# Side-chain substitutions in a minibinder against FlgN

A helical protein surface mixes nonpolar side chains with charged ones, so a binder must cover the former without crowding them or stranding the latter away from water. The target here is the flagellar protein FlgN from Hyphomicrobiales, possibly a single domain of it, and the binder has 89 residues. All structures are predictions, and every effect on binding is computed from them rather than measured.

Target sequence: MSLARRVLDERPRIASALEAQALIEAVLETLGALSHVVGEETELVRAGKLSDAMEREPRKTELAGIYMRGVEQVKLNAVALARFVPDQVKRLKSAHVAFQDLIEINQIVLATARAVSESIVRDLASEANRPMRAAGYGPTAIVGAGAFVRPNSGPLVISRSL

Starting design: DDEREEEREKIEELIRELIEFLRRFAREFVDRRRRRRRRRRDDEEEDDEEFFDDFDEIIIKLRITRELLQIIFFLYKLIKKIEEEDKSD

This is the structural model for those sequences.
Amino acid sequence: MSLARRVLDERPRIASALEAQALIEAVLETLGALSHVVGEETELVRAGKLSDAMEREPRKTELAGIYMRGVEQVKLNAVALARFVPDQVKRLKSAHVAFQDLIEINQIVLATARAVSESIVRDLASEANRPMRAAGYGPTAIVGAGAFVRPNSGPLVISRSL
Amino acid sequence: DDEREEEREKIEELIRELIEFLRRFAREFVDRRRRRRRRRRDDEEEDDEEFFDDFDEIIIKLRITRELLQIIFFLYKLIKKIEEEDKSD
């Protein structure tokens, strides 16, 4: 009984060239929209427009979900698609390779932005702790902010964590 | 008040430094990306299993980039909160 159920679940769902073309075109359209959103995010982060980049996240997540479901349908129907629409399968492979390039660039830009932002936060946290020590020190402002930063308080405690 | 202005000027300088660094660093990463893509052999495109394996990798990367952007945005808000300093909300 369970073997017969498994065989039925494995059968192709696409039985015509029209159905095959509709599936491939839908996946290609989704990938195109996803590529556009990822590209926009990359450029917005490069420009420092982080709020605008965050506004794209819900759509990026939605399109990624639709693309994942579309790819699952392509996998389930791979034999039929190769039979009915081999040129469209080739188009999808090409678009997928192009998208891999876009997502890798996006990932690198975001990782770089994170690392730089963490460094800035760490530096700012270090400065915030200096005034707290210097407040018990009063006249250090006369010696200058440099002495206050360098020799006595700056490197002591605050560089441990954010 | 001179302390607040000095801290604000330093924060503004750090933010400007962040933006300029992102512009320069992104260019270097794009160049590395193009070199890595050339090393991948184009003559392996016929394998259906490899094609489908690449789809799973892409989904994982999309999740990672979402998380990275959320972290960056959190850090940016923290920087802005420190910049305001007269609000300890």

Each mutant is built on, and compared with, the best design so far, called the working design.

## R to K at position 63

Binder R63, in helix 2, has no assignable contacts because the starting design cannot be placed reliably on the target. With K, predicted affinity is about the same. The placement stays uncertain after this exchange of positive side chains, and the starting design is retained.

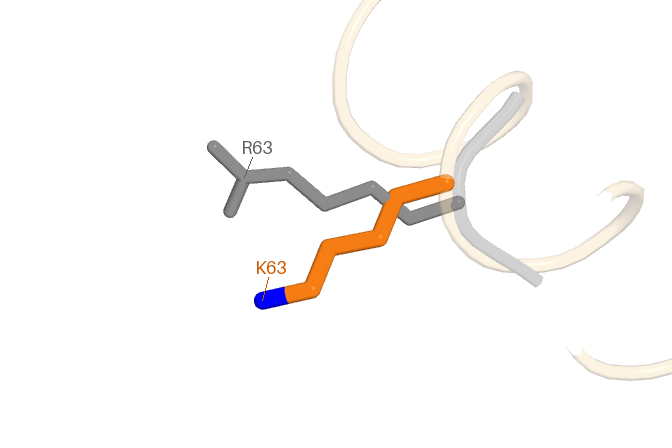
R to K at position 63, with the old side chain gray and the new one orange; target residues, blue in these close-ups, are too distant to appear here. Here and below, any dashes link polar atoms that lie close in one sampled model; the text follows the consensus of the predictions, so the two can differ.

## L to T at position 68, F to E at 73 and E to I at 83

None of these helix 2 residues has a known partner beforehand. Together the substitutions are expected to enhance affinity, and the mutant becomes the working design.

A defined complex emerges: T68 rests against target L110 and R114, E73 hydrogen-bonds to target S51, and I83 finds no consistent partner. Polar groups may suit these partly polar surroundings, but the individual contributions cannot be separated.

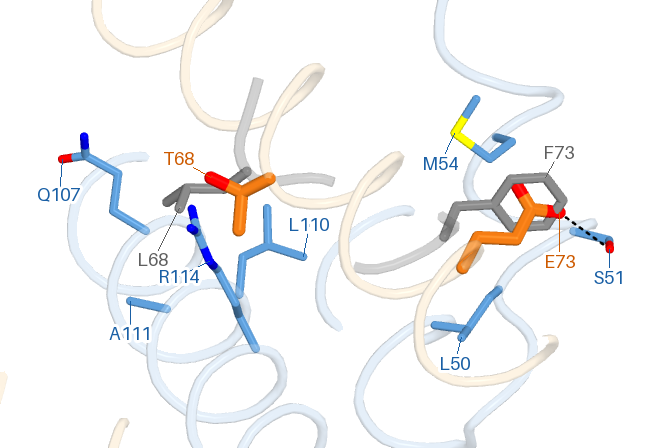
L to T at 68 and F to E at 73, with target S51, L110 and R114.

## L to A at position 69

Binder L69 lies against target E41, A53, M54 and L110. Shortening it gives higher predicted affinity, and A69 is carried forward.

A69 touches target M54 and E57, and the binder repositions. Its F55 reaches target H96, I59 reaches M68, and D56 forms a salt bridge with K75, while contacts with target K93 and I103, among others, are lost. The leucine was probably too bulky to let the helix settle this way.

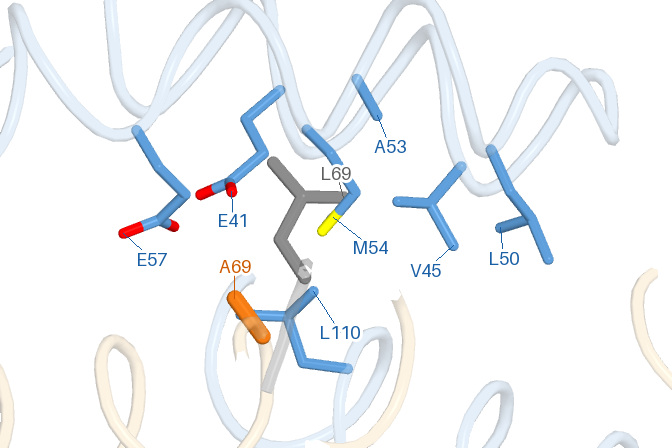
L to A at 69, with target E41, A53, M54, E57 and L110.

## E to M at position 57 and A to R at 69

Binder E57 sits near the like charge of target E104, and A69 meets target M54 and E57. The pair is expected to reduce affinity sharply and is discarded.

The binder can no longer be placed with confidence. A long arginine plausibly overfills the space at 69, although an effect of M57 cannot be excluded.

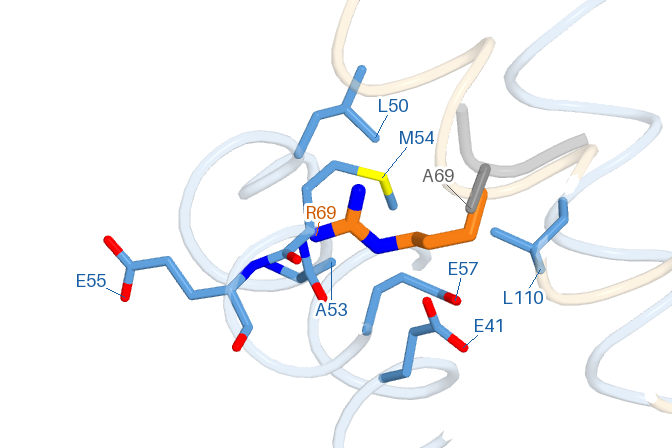
A to R at 69, laid onto the earlier pose, with target M54, E57 and L110.

## T to E at position 65 and E to K at 85

Binder T65 hydrogen-bonds to target K60 and touches Q107 and L110, whereas E85 has no regular partner. Predicted affinity is far lower, so the working design stands.

Again no reliable complex is found. The likelier cause is E65, which puts a longer, charged group into a close-fitting site, but it is not tested alone.

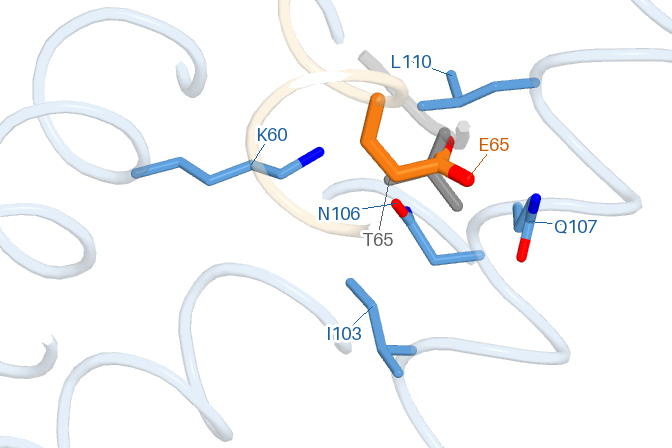
T to E at 65, with target K60, Q107 and L110.

## E to Q at position 7, F to Y at 55 and L to F at 62

Binder E7, in helix 1, lies against the like-charged target E127. F55 contacts target V71, K75 and H96, and L62 contacts A64, F99 and I103. This mutant has lower predicted affinity and is dropped.

Q7 only grazes target L124 and E127. Y55 touches target M68 and V71 and hydrogen-bonds to the M68 backbone, while F62 adds L34, K60 and M68 to its partners. The binder shifts, gaining a salt bridge to target E127 but losing the one to K75. The larger side chains may displace the helix despite their new contacts.

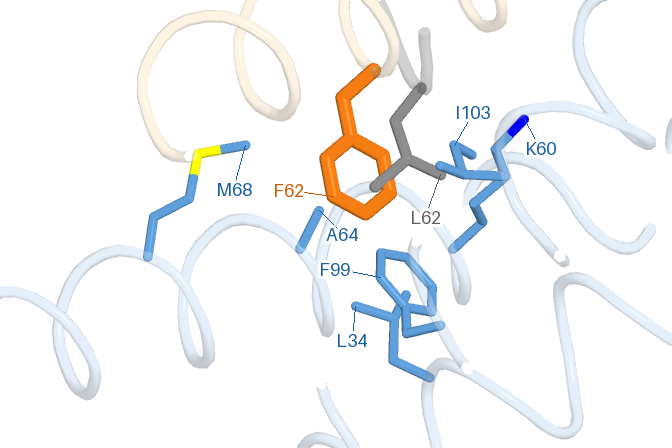
L to F at 62, with the old binder laid onto the new pose, among target L34, A64, M68, F99 and I103.

## I to L at position 82

Binder I82 leans on target L124. Its isomer leaves predicted affinity essentially unchanged and is not adopted. L82 keeps that partner, suggesting that branching matters little here, and binder F52 picks up target V74 and A78 without evident benefit.

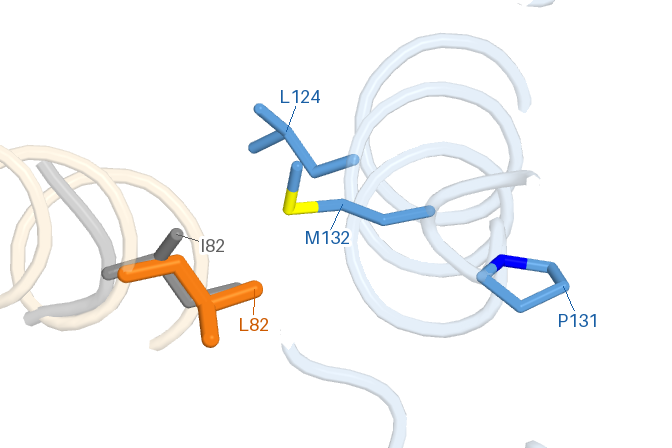
I to L at 82, with target L124, P131 and M132.

## F to L at position 55

The ring of binder F55 lies among target V71, K75 and H96. Leucine is expected to enhance affinity and enters the working design.

L55 keeps V71 and H96 as the pose adjusts. Binder R37 gains a hydrogen bond to target Q100, F52 meets A78, and I58 meets Y67. A smaller nonpolar side chain seems to seat the helix better than an aromatic one, consistent with the mutant carrying Y55.

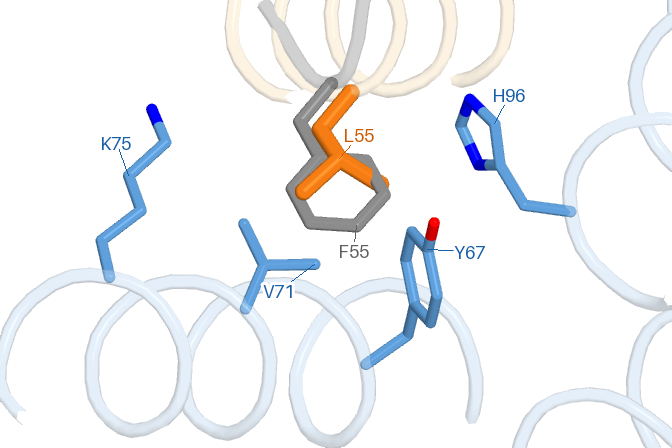
F to L at 55, with target Y67, V71, K75 and H96.

## E to M at position 6 and R to L at 66

Binder E6 has no lasting target contact, and R66 touches target T61. Predicted affinity is higher, and both substitutions are kept.

M6 remains unengaged, while L66 lies against target K60 and T61. In the shifted pose, binder F25 and F29 reach target I108 and L62 reaches M68, though contacts with target L34, L50 and Q100 lapse. Leucine may help by removing a positive charge near K60 and covering that lysine's hydrocarbon stem, but its effect is not isolated.

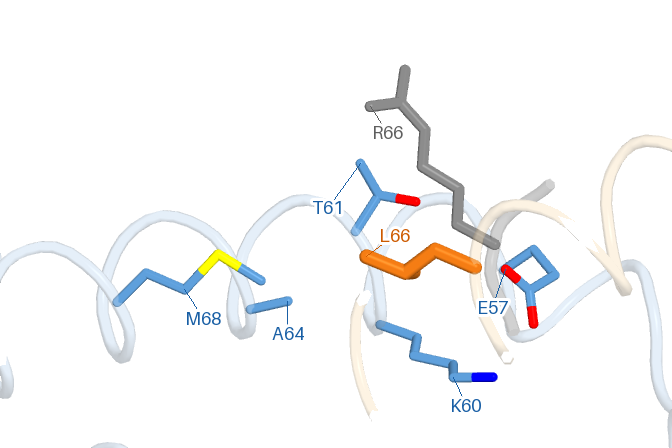
R to L at 66, with target E57, K60, T61 and A64.

## R to Y at position 27

Binder R27, in helix 1, just brushes target R46. Tyrosine makes little difference to expected affinity, and R27 stays. Y27 is equally marginal, so the position appears peripheral. Nearby binder residues gain contacts with target D101, E104 and I108, while F25 loses its own with I108.

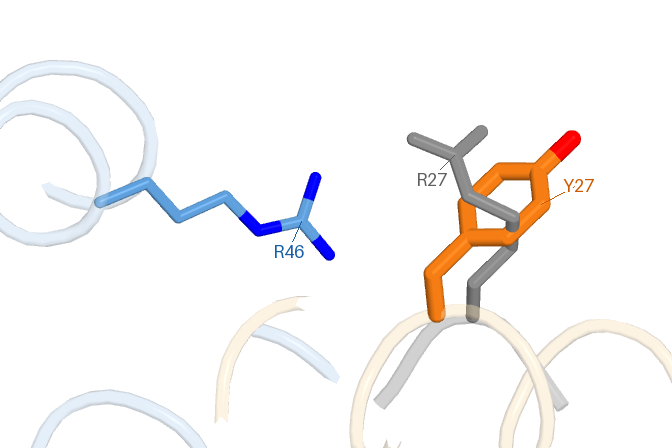
R to Y at 27, with target R46.

## I to E at position 15 and I to L at 82

Binder I15 makes no persistent target contact, and I82 touches target L124. The mutant is comparable in predicted affinity and is set aside. E15 stays off the interface and L82 again meets L124. Binder I79 gains target S117 and E7 moves away from E127, with no apparent net effect.

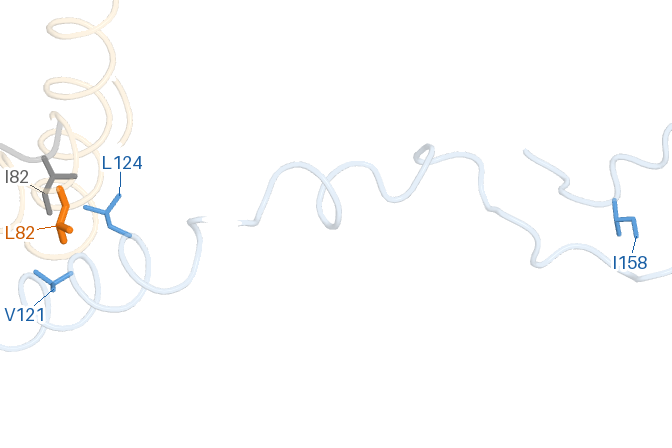
I to L at 82, with target V121 and L124.

## L to I at position 62

Binder L62 sits among target A64, Y67, M68 and I103. Predicted affinity holds level, and leucine is retained. I62 trades A64 for F99, so this largely nonpolar patch seems to accept either aliphatic shape.

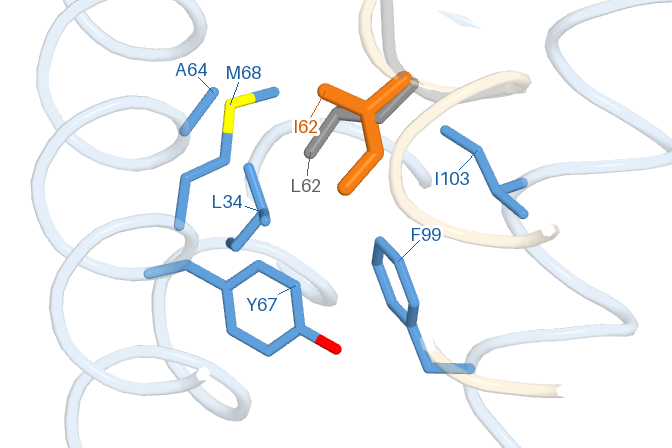
L to I at 62, with target A64, Y67, M68, F99 and I103.

## R to E at position 8, I to V at 58 and L to Q at 75

Binder R8 has no stable partner. I58 contacts target Y67, H96, F99 and Q100, and L75 contacts S117, E118 and V121. The combination is expected to reduce affinity and is not kept.

E8 is also unengaged, and Q75 keeps the same neighbors, but both V58 and binder L62 lose target Y67. Less coverage of that ring, or a polar amide beside target V121, could account for the decline.

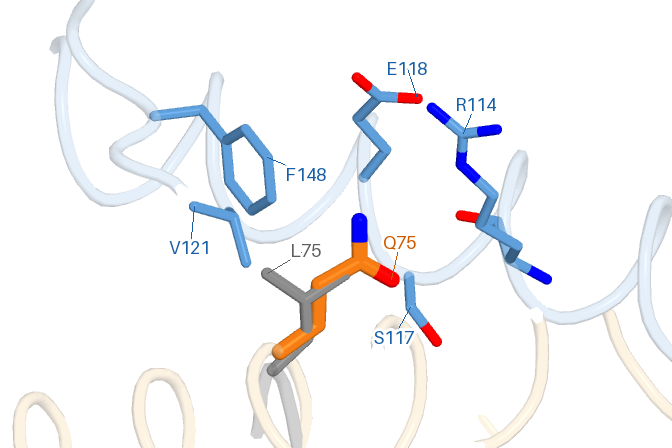
L to Q at 75, with target S117, E118 and V121.

## Y to L at position 76 and D to I at 86

Binder Y76 touches target S51, while D86 has no dependable contact. Predicted affinity rises, making this the working design.

L76 now meets target L50, and I86 lightly touches target L124. The leucine pairing offers a plausible hydrophobic gain, though either substitution may contribute.

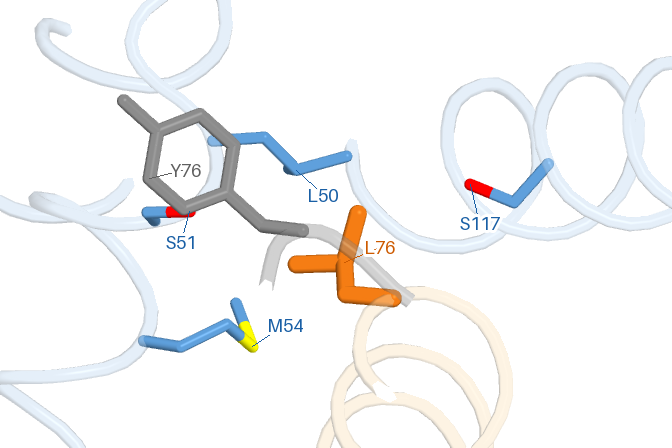
Y to L at 76, with target L50, S51 and M54.

## V to H at position 30

Binder V30, in helix 1, rests on target I105. Histidine neither raises nor lowers predicted affinity appreciably, and valine stays. H30 has no consistent partner, implying that the I105 contact contributes little.

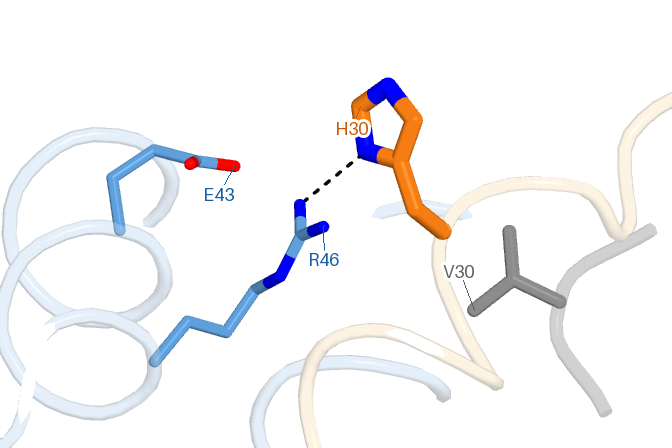
V to H at 30, with the old binder laid onto the new pose, and target E43 and R46.

## The final design and the target's preferences

The best design overall is the working design reached with L76 and I86, which also carries M6, L55, L66, T68, A69, E73 and I83. Its predicted affinity is far higher than that of the start, and its interface is modelled with confidence.

Final design: DDEREMEREKIEELIRELIEFLRRFAREFVDRRRRRRRRRRDDEEEDDEEFFDDLDEIIIKLRITLETAQIIEFLLKLIKKIIEEIKSD

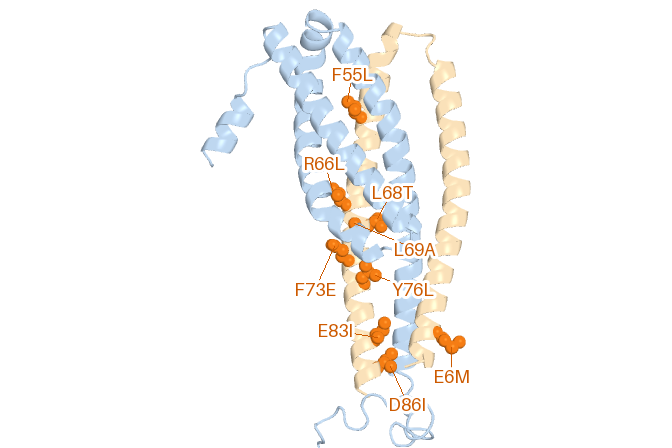
The final complex, with the target pale blue, the binder pale orange and side chains that differ from the start as orange spheres.

The predictions favor a long helix 2 presenting mostly medium-sized aliphatic side chains. Binder L55, I58, I59 and L62 cover the patch formed by target Y67, M68, V71, H96, F99 and I103. Farther along, binder L66 meets target K60 and T61, I72 and L76 meet L50, and I79, I82 and I83 gather around L124. Leucine and isoleucine appear interchangeable at 62 and 82.

The middle of the helix seems to need compact residues: alanine at 69 against target M54 and E57, and threonine at 65, hydrogen-bonded to target K60. Salt bridges flank the nonpolar surface, joining binder R33 and K61 to target E104, R37 to D101, D48 to K93 and D56 to K75, although none is tested directly. Helix 1 adds nonpolar contacts with target T112, V116 and I120.

The clearest preferences, each from a single substitution, are A over L at 69 and L over F at 55. On the weaker evidence of combined substitutions, the predictions disfavor long charged residues at 65 and 69, an aromatic ring at 62, a shorter side chain at 58 and a polar one at 75.